Engineer: How does a helical binder grip a surface where acidic side chains crowd beside nonpolar ones? That is the problem this site on the PB1 domain of Arabidopsis thaliana NLP1 poses for a 69-residue minibinder.

The target sequence is: AIKVKATFGEARIRFTLLPSWGFAELKQEIARRFNIDDISWFDLKYLDDDKEWVLLTCEADLVECIDIYRLTQTHTIKISLNEA

The starting binder is: SAREERREAERKFQIALIVFLRARAYHLRLIAAGSSPGAIRDAHRAYQRRLGKLQRRLAAYRAAVIRDQ

Analyst: Everything said here about structures and binding comes from computational prediction, not measurement. Each mutant is compared with the parent sequence, the best binder so far, which changes only when a mutant improves on it.

Engineer: If we change Lys12 to Arg in the binder's first helix, does it hold the target any differently?

Analyst: Not really; the predicted hold is much the same. Lys12 has no steady partner, while arginine forms a salt bridge with target Asp50, to no evident benefit.

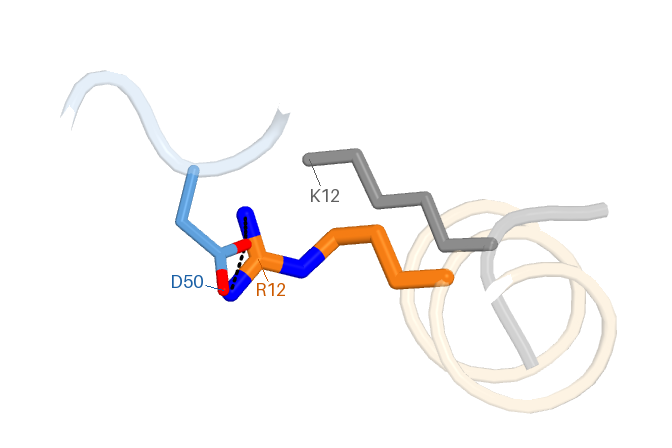
Lys12 to Arg near target Asp50, with the old side chain gray, the new one orange and target residues blue. Only one of the repeated predictions is pictured each time, with dashes for its possible hydrogen bonds; the text goes by what most predictions agree on, which may be fewer bonds.

Engineer: What happens to binding with Ile15 to Leu, in the same helix?

Analyst: It is predicted to go up. Isoleucine rests against target Thr72, whereas leucine also reaches Asp49 and Leu71. The two are equal in size, so branching farther from the backbone probably fits this patch better. This mutant becomes the parent sequence.

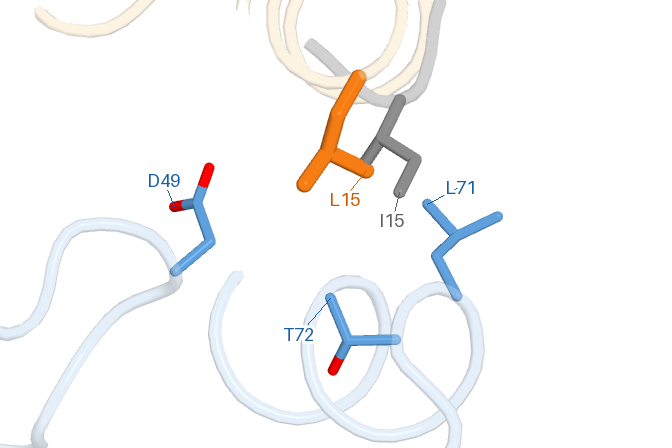
Ile15 to Leu, with target Asp49, Leu71 and Thr72.

Engineer: Does Arg49 to Lys, in the second helix, make a stronger or weaker binder?

Analyst: Neither; it is modelled about on par. Arginine pairs with target Asp61 and Glu64, lysine only with Asp61. Other contacts shift too, and a new bridge from binder Lys12 to target Asp50 may offset the losses.

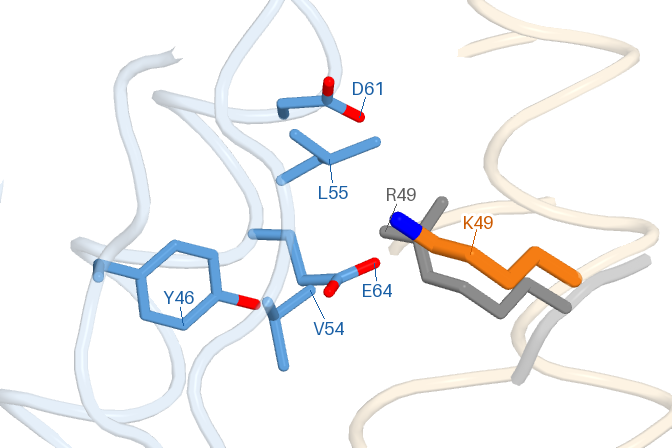
Arg49 to Lys, with target residues including Asp61 and Glu64.

Engineer: Is the Ala46 to Asn mutant, also in the second helix, predicted to bind more strongly?

Analyst: No, more weakly. Alanine just grazes target Ala60, Asp61 and Glu64. Asparagine adds a hydrogen bond to Glu64, but binder Arg49 and Lys53 lose their bridges to target Asp61 and Glu52, respectively. Despite some gains elsewhere, the larger residue may disturb its charged neighbours.

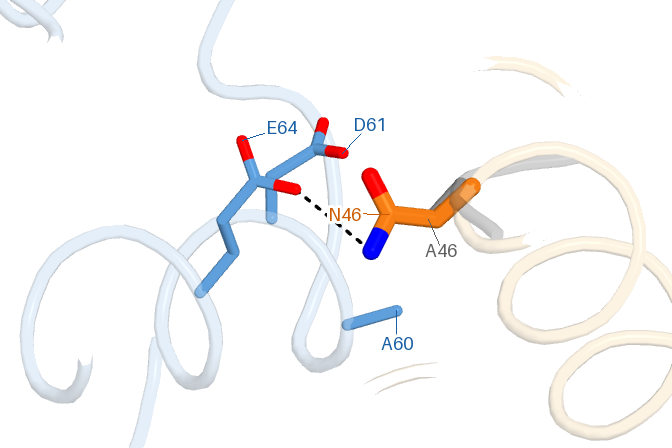
Ala46 to Asn, with target Ala60, Asp61 and Glu64.

Engineer: If we change Leu15 to Arg, does the binder's hold change?

Analyst: Yes, it is predicted to loosen. Arginine forms a salt bridge with target Asp49 and still touches Thr72, but gives up Leu71. Nonpolar fit seems to matter more here than an added charge pair.

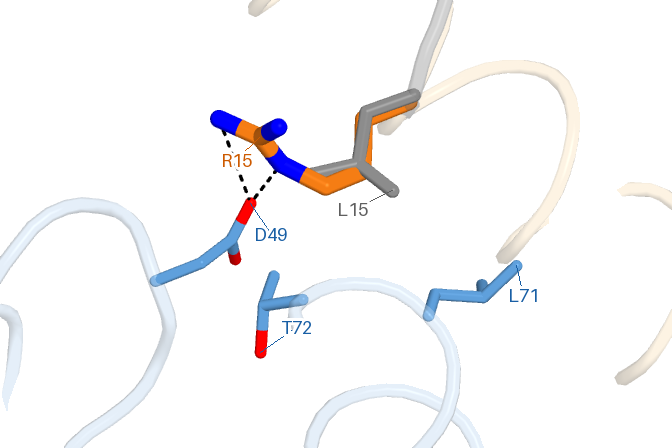
Leu15 to Arg, with target Asp49, Leu71 and Thr72.

Engineer: What does Arg50 to Lys, in the second helix, do to binding?

Analyst: Computed binding goes down. Arginine lies against target Glu64 while bridging to Asp49; lysine pairs with Glu64 and abandons Asp49. Arginine's longer reach and broad charged tip may be what lets it engage both.

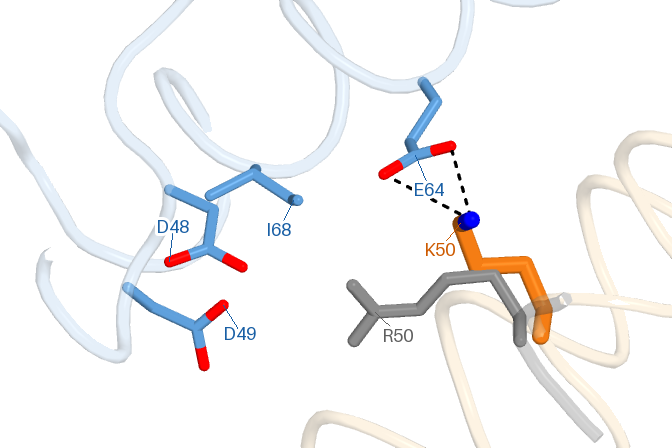
Arg50 to Lys, with target Asp48, Asp49, Glu64 and Ile68.

Engineer: Is the Val19 to Trp mutant, in the first helix, stronger or weaker than the parent sequence?

Analyst: Neither, by prediction. Valine touches target Ile68; tryptophan adds Asp49, Glu64 and Asp67, donating a hydrogen bond to the last. However, the binder shifts, its Leu15 leaving target Asp49 and Thr72 and its Ile18 leaving target Leu71. The gains and losses may cancel.

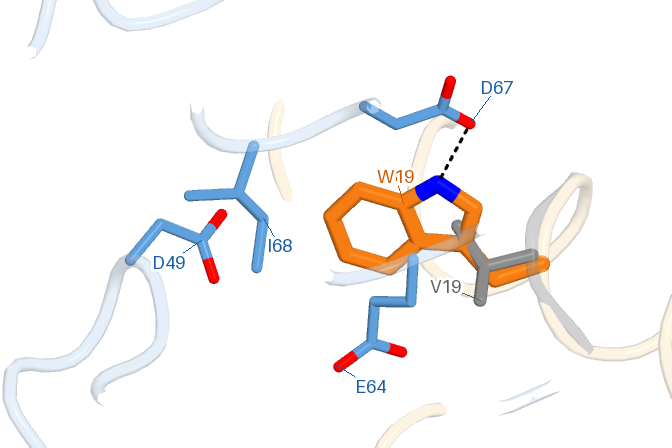
Val19 to Trp, with the old binder laid onto the new pose beside target Asp49, Glu64, Asp67 and Ile68.

Engineer: Is Val19 to Phe predicted to strengthen binding?

Analyst: No, it appears to weaken it. The ring reaches target Glu64 and Asp67 as well as Ile68, but again the binder moves and its Leu15 and Ile18 lose the same contacts. An aromatic ring seems hard to accommodate without displacing this helix.

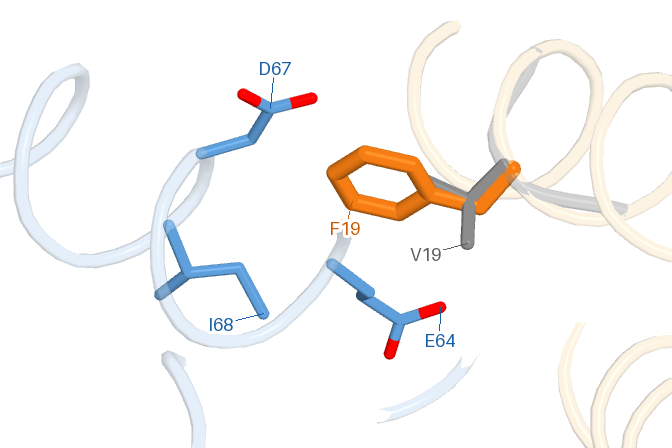
Val19 to Phe, with the old binder laid onto the new pose beside target Glu64, Asp67 and Ile68.

Engineer: With Arg50 to Glu, does the binder hold on any differently?

Analyst: Yes, its modelled hold weakens. The bridge to target Asp49 goes, and a negative charge now sits beside target Glu64, probably repelling it. Binder Lys53 also loses its bridges to target Asp50 and Glu52.

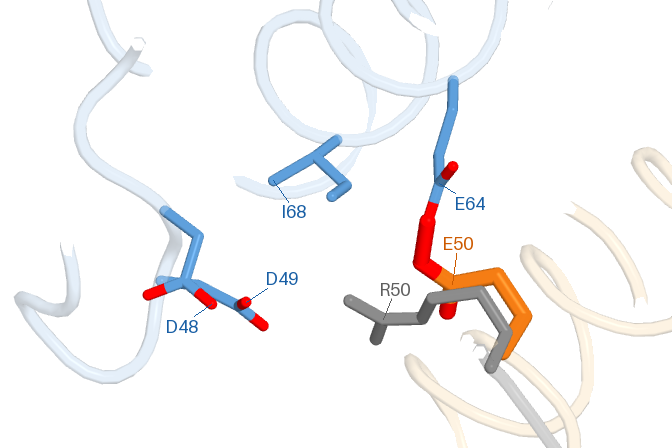
Arg50 to Glu, with target Asp48, Asp49, Glu64 and Ile68.

Engineer: What happens with Ser1 to Met, in the loop at the binder's amino terminus?

Analyst: Binding is expected to stay put. Neither residue makes lasting contact with the target, so the added nonpolar surface presumably has nothing to settle against.

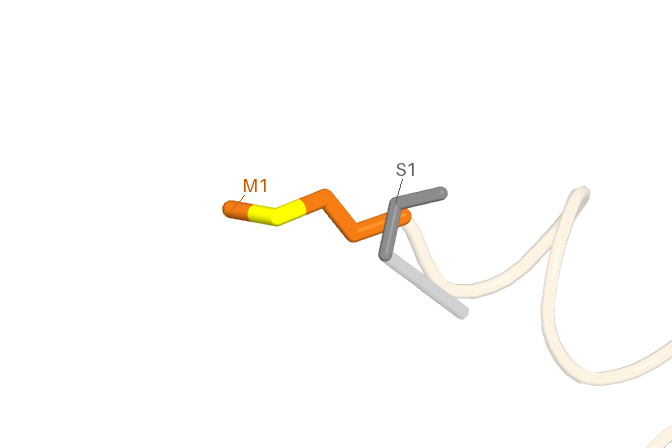
Ser1 to Met, with the old binder laid onto the new pose and no target residue close enough to draw.

Engineer: Is the binder stronger or weaker with Arg57 to Lys, in the second helix?

Analyst: Stronger, in the predictions. Both residues form a salt bridge with target Asp50, so the contacts don't explain the gain. Lys57 joins Leu15 in the parent sequence.

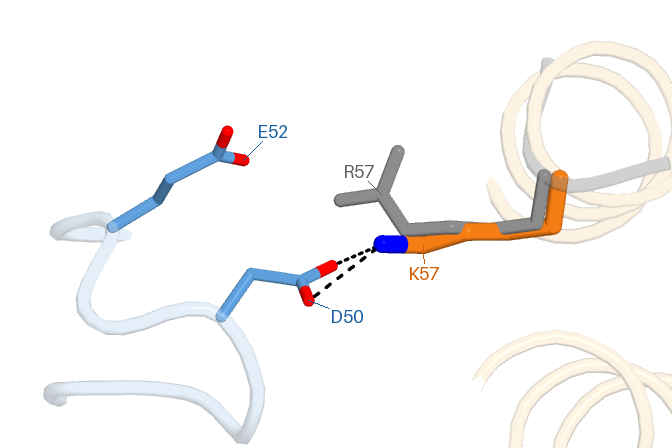
Arg57 to Lys, with target Asp50 and Glu52.

Engineer: Is Lys53 to Gly, one turn earlier, predicted to improve binding?

Analyst: No, it appears to weaken it. Lysine bridges to target Asp48, Asp50 and Glu52, and glycine reaches none of them. That acidic cluster loses a central counter-charge, and glycine may also destabilize the helix.

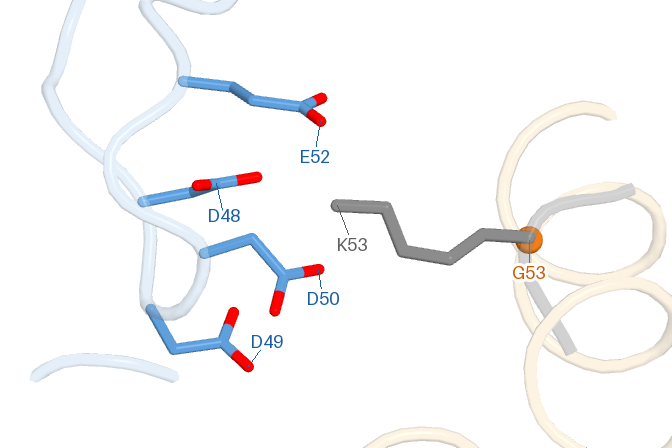
Lys53 to Gly, with target Asp48, Asp49, Asp50 and Glu52.

Engineer: If we change Tyr26 to Pro in the first helix, is the hold any different?

Analyst: Yes, it is predicted to be far weaker. Tyrosine covers target Ala60 and Val63, while proline makes no stable contact. Proline also lacks the backbone hydrogen a helix needs, and distortion could explain why packing changes at binder Leu15 and Arg22.

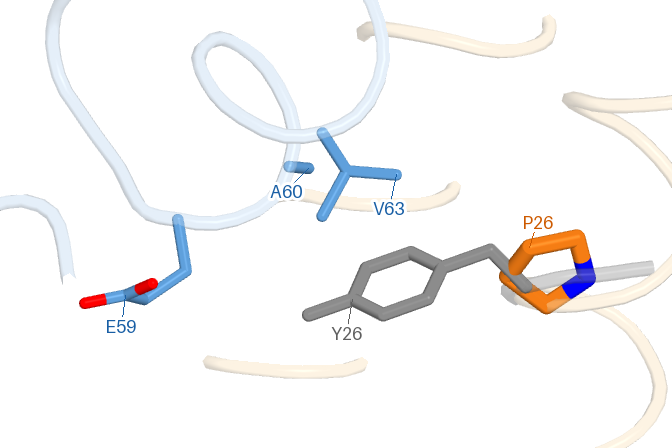
Tyr26 to Pro, with target Glu59, Ala60 and Val63.

Engineer: What happens to binding with Val19 to Met?

Analyst: Computed binding stays about level. Methionine extends beyond target Ile68 to Asp67 and Leu71, but binder Leu15 loses Leu71, and binder Arg22 approaches the like charge of target Arg70. Those changes may cancel the extra packing.

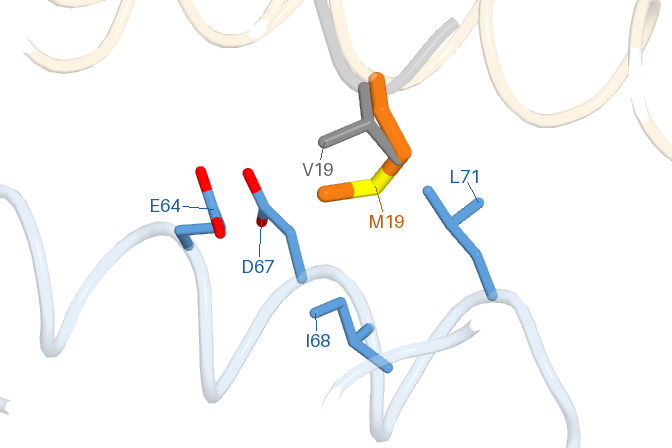
Val19 to Met, with target Glu64, Asp67, Ile68 and Leu71.

Engineer: Does Asp42 to Leu, in the second helix, give a stronger or weaker binder?

Analyst: Weaker, as modelled. Both side chains sit against target Cys58, so the contacts leave this result unexplained.

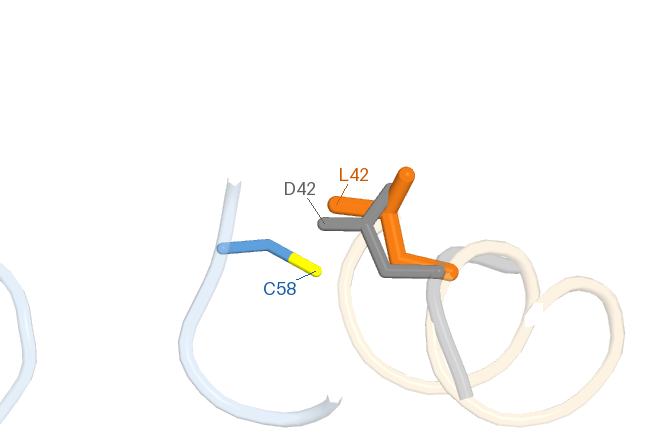
Asp42 to Leu, with target Cys58.

Engineer: Is the Arg45 to Ser mutant, one turn along, predicted to bind more strongly?

Analyst: No, it appears comparable. Arginine only brushes target Thr57 and Cys58, and serine has no steady partner. Binder Arg49 loses its bridge to target Glu64 at no evident cost, as it did when changed to lysine.

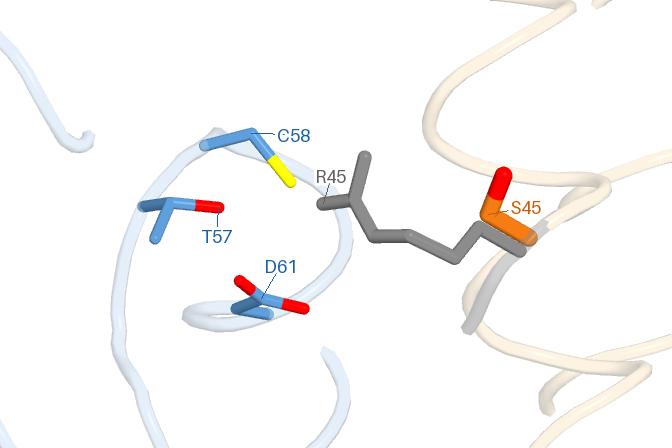
Arg45 to Ser, with target Thr57, Cys58 and Asp61.

Engineer: Does changing Tyr26 to Met alter the binder's hold?

Analyst: Not really; the prediction is about the same. Methionine covers target Ala60 and Val63 as tyrosine does. Taken with the proline result, this suggests the position needs nonpolar contact from an intact helix, with the ring optional.

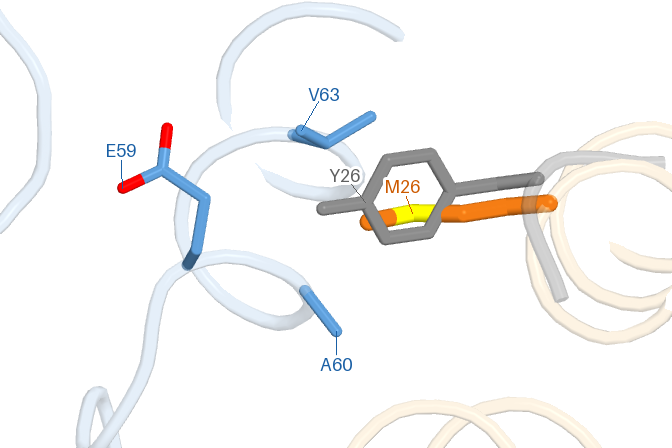
Tyr26 to Met, with target Glu59, Ala60 and Val63.

Engineer: What happens with Val19 to Trp now that the parent sequence carries Lys57?

Analyst: Predicted binding goes down. Tryptophan again adds target Asp49, Glu64 and Asp67 to valine's Ile68, while the binder shifts and its Leu15 and Ile18 lose contacts. The earlier mutant makes much the same trade and comes out level; the contacts don't show why they differ.

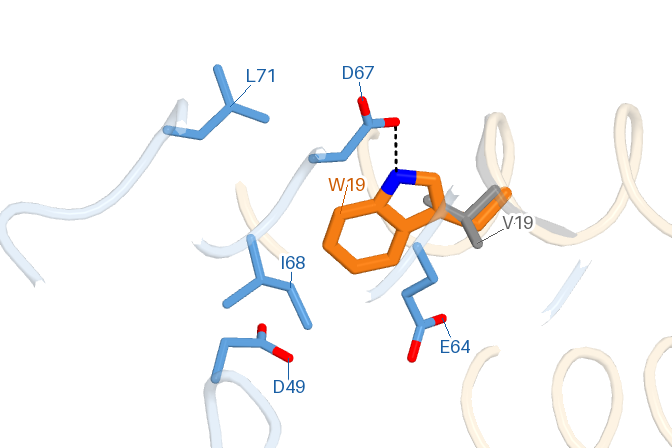
Val19 to Trp, with the old binder laid onto the new pose beside target Asp49, Glu64, Asp67, Ile68 and Leu71.

Engineer: Is the Val19 to Leu mutant a stronger or weaker binder?

Analyst: Slightly stronger, by prediction. Leucine keeps target Ile68 and adds Asp49, Asp67 and Leu71, though binder Leu15 gives up Leu71. It seems to fill more space without the displacement seen with aromatic rings or the charge rearrangements seen with methionine. The mutation is carried forward.

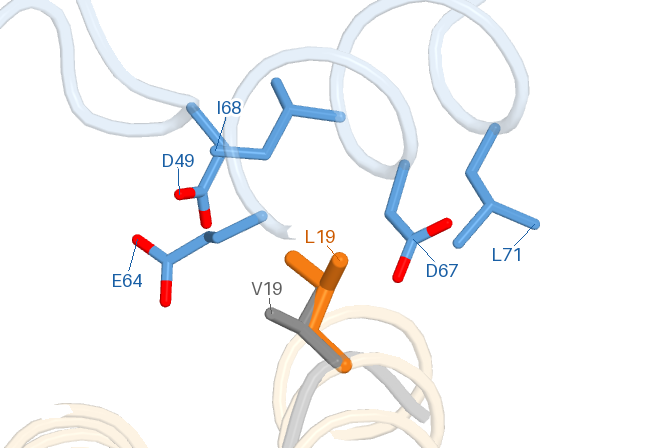
Val19 to Leu, with target Asp49, Glu64, Asp67, Ile68 and Leu71.

Engineer: Which design comes out best overall?

Analyst: The one combining Ile15 to Leu, Val19 to Leu and Arg57 to Lys. It is predicted to bind far better than the start, with a confidently modelled interface.

Its sequence is: SAREERREAERKFQLALILFLRARAYHLRLIAAGSSPGAIRDAHRAYQRRLGKLQRKLAAYRAAVIRDQ

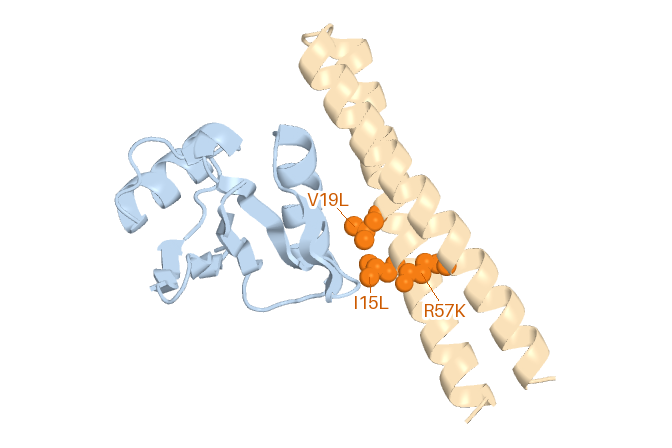
The final complex, with the target pale blue, the binder pale orange, and the mutated Leu15, Leu19 and Lys57 side chains as orange spheres.

Engineer: So what does this target want from a binder?

Analyst: The predictions favor a largely nonpolar first helix. Binder Leu15, Ile18 and Leu19 cover the patch around target Ile68, Leu71 and Thr72, and tyrosine or methionine at binder position 26 covers target Ala60 and Val63. Between them, binder Arg22 pairs with target Asp67.

On the second helix, they favor positive charges facing the target's acids: arginine or lysine at 49 for target Asp61, arginine at 50 for Asp49 and Glu64, lysine at 53 for Asp48, Asp50 and Glu52, and lysine at 57 for Asp50. They also prefer binder Asp42 to leucine and the small Ala46 to asparagine.

They argue against arginine at binder position 15, aromatic rings at 19, proline at 26, lysine or glutamate at 50 and glycine at 53. An added contact seems most useful when it leaves the binder's pose and existing salt bridges in place.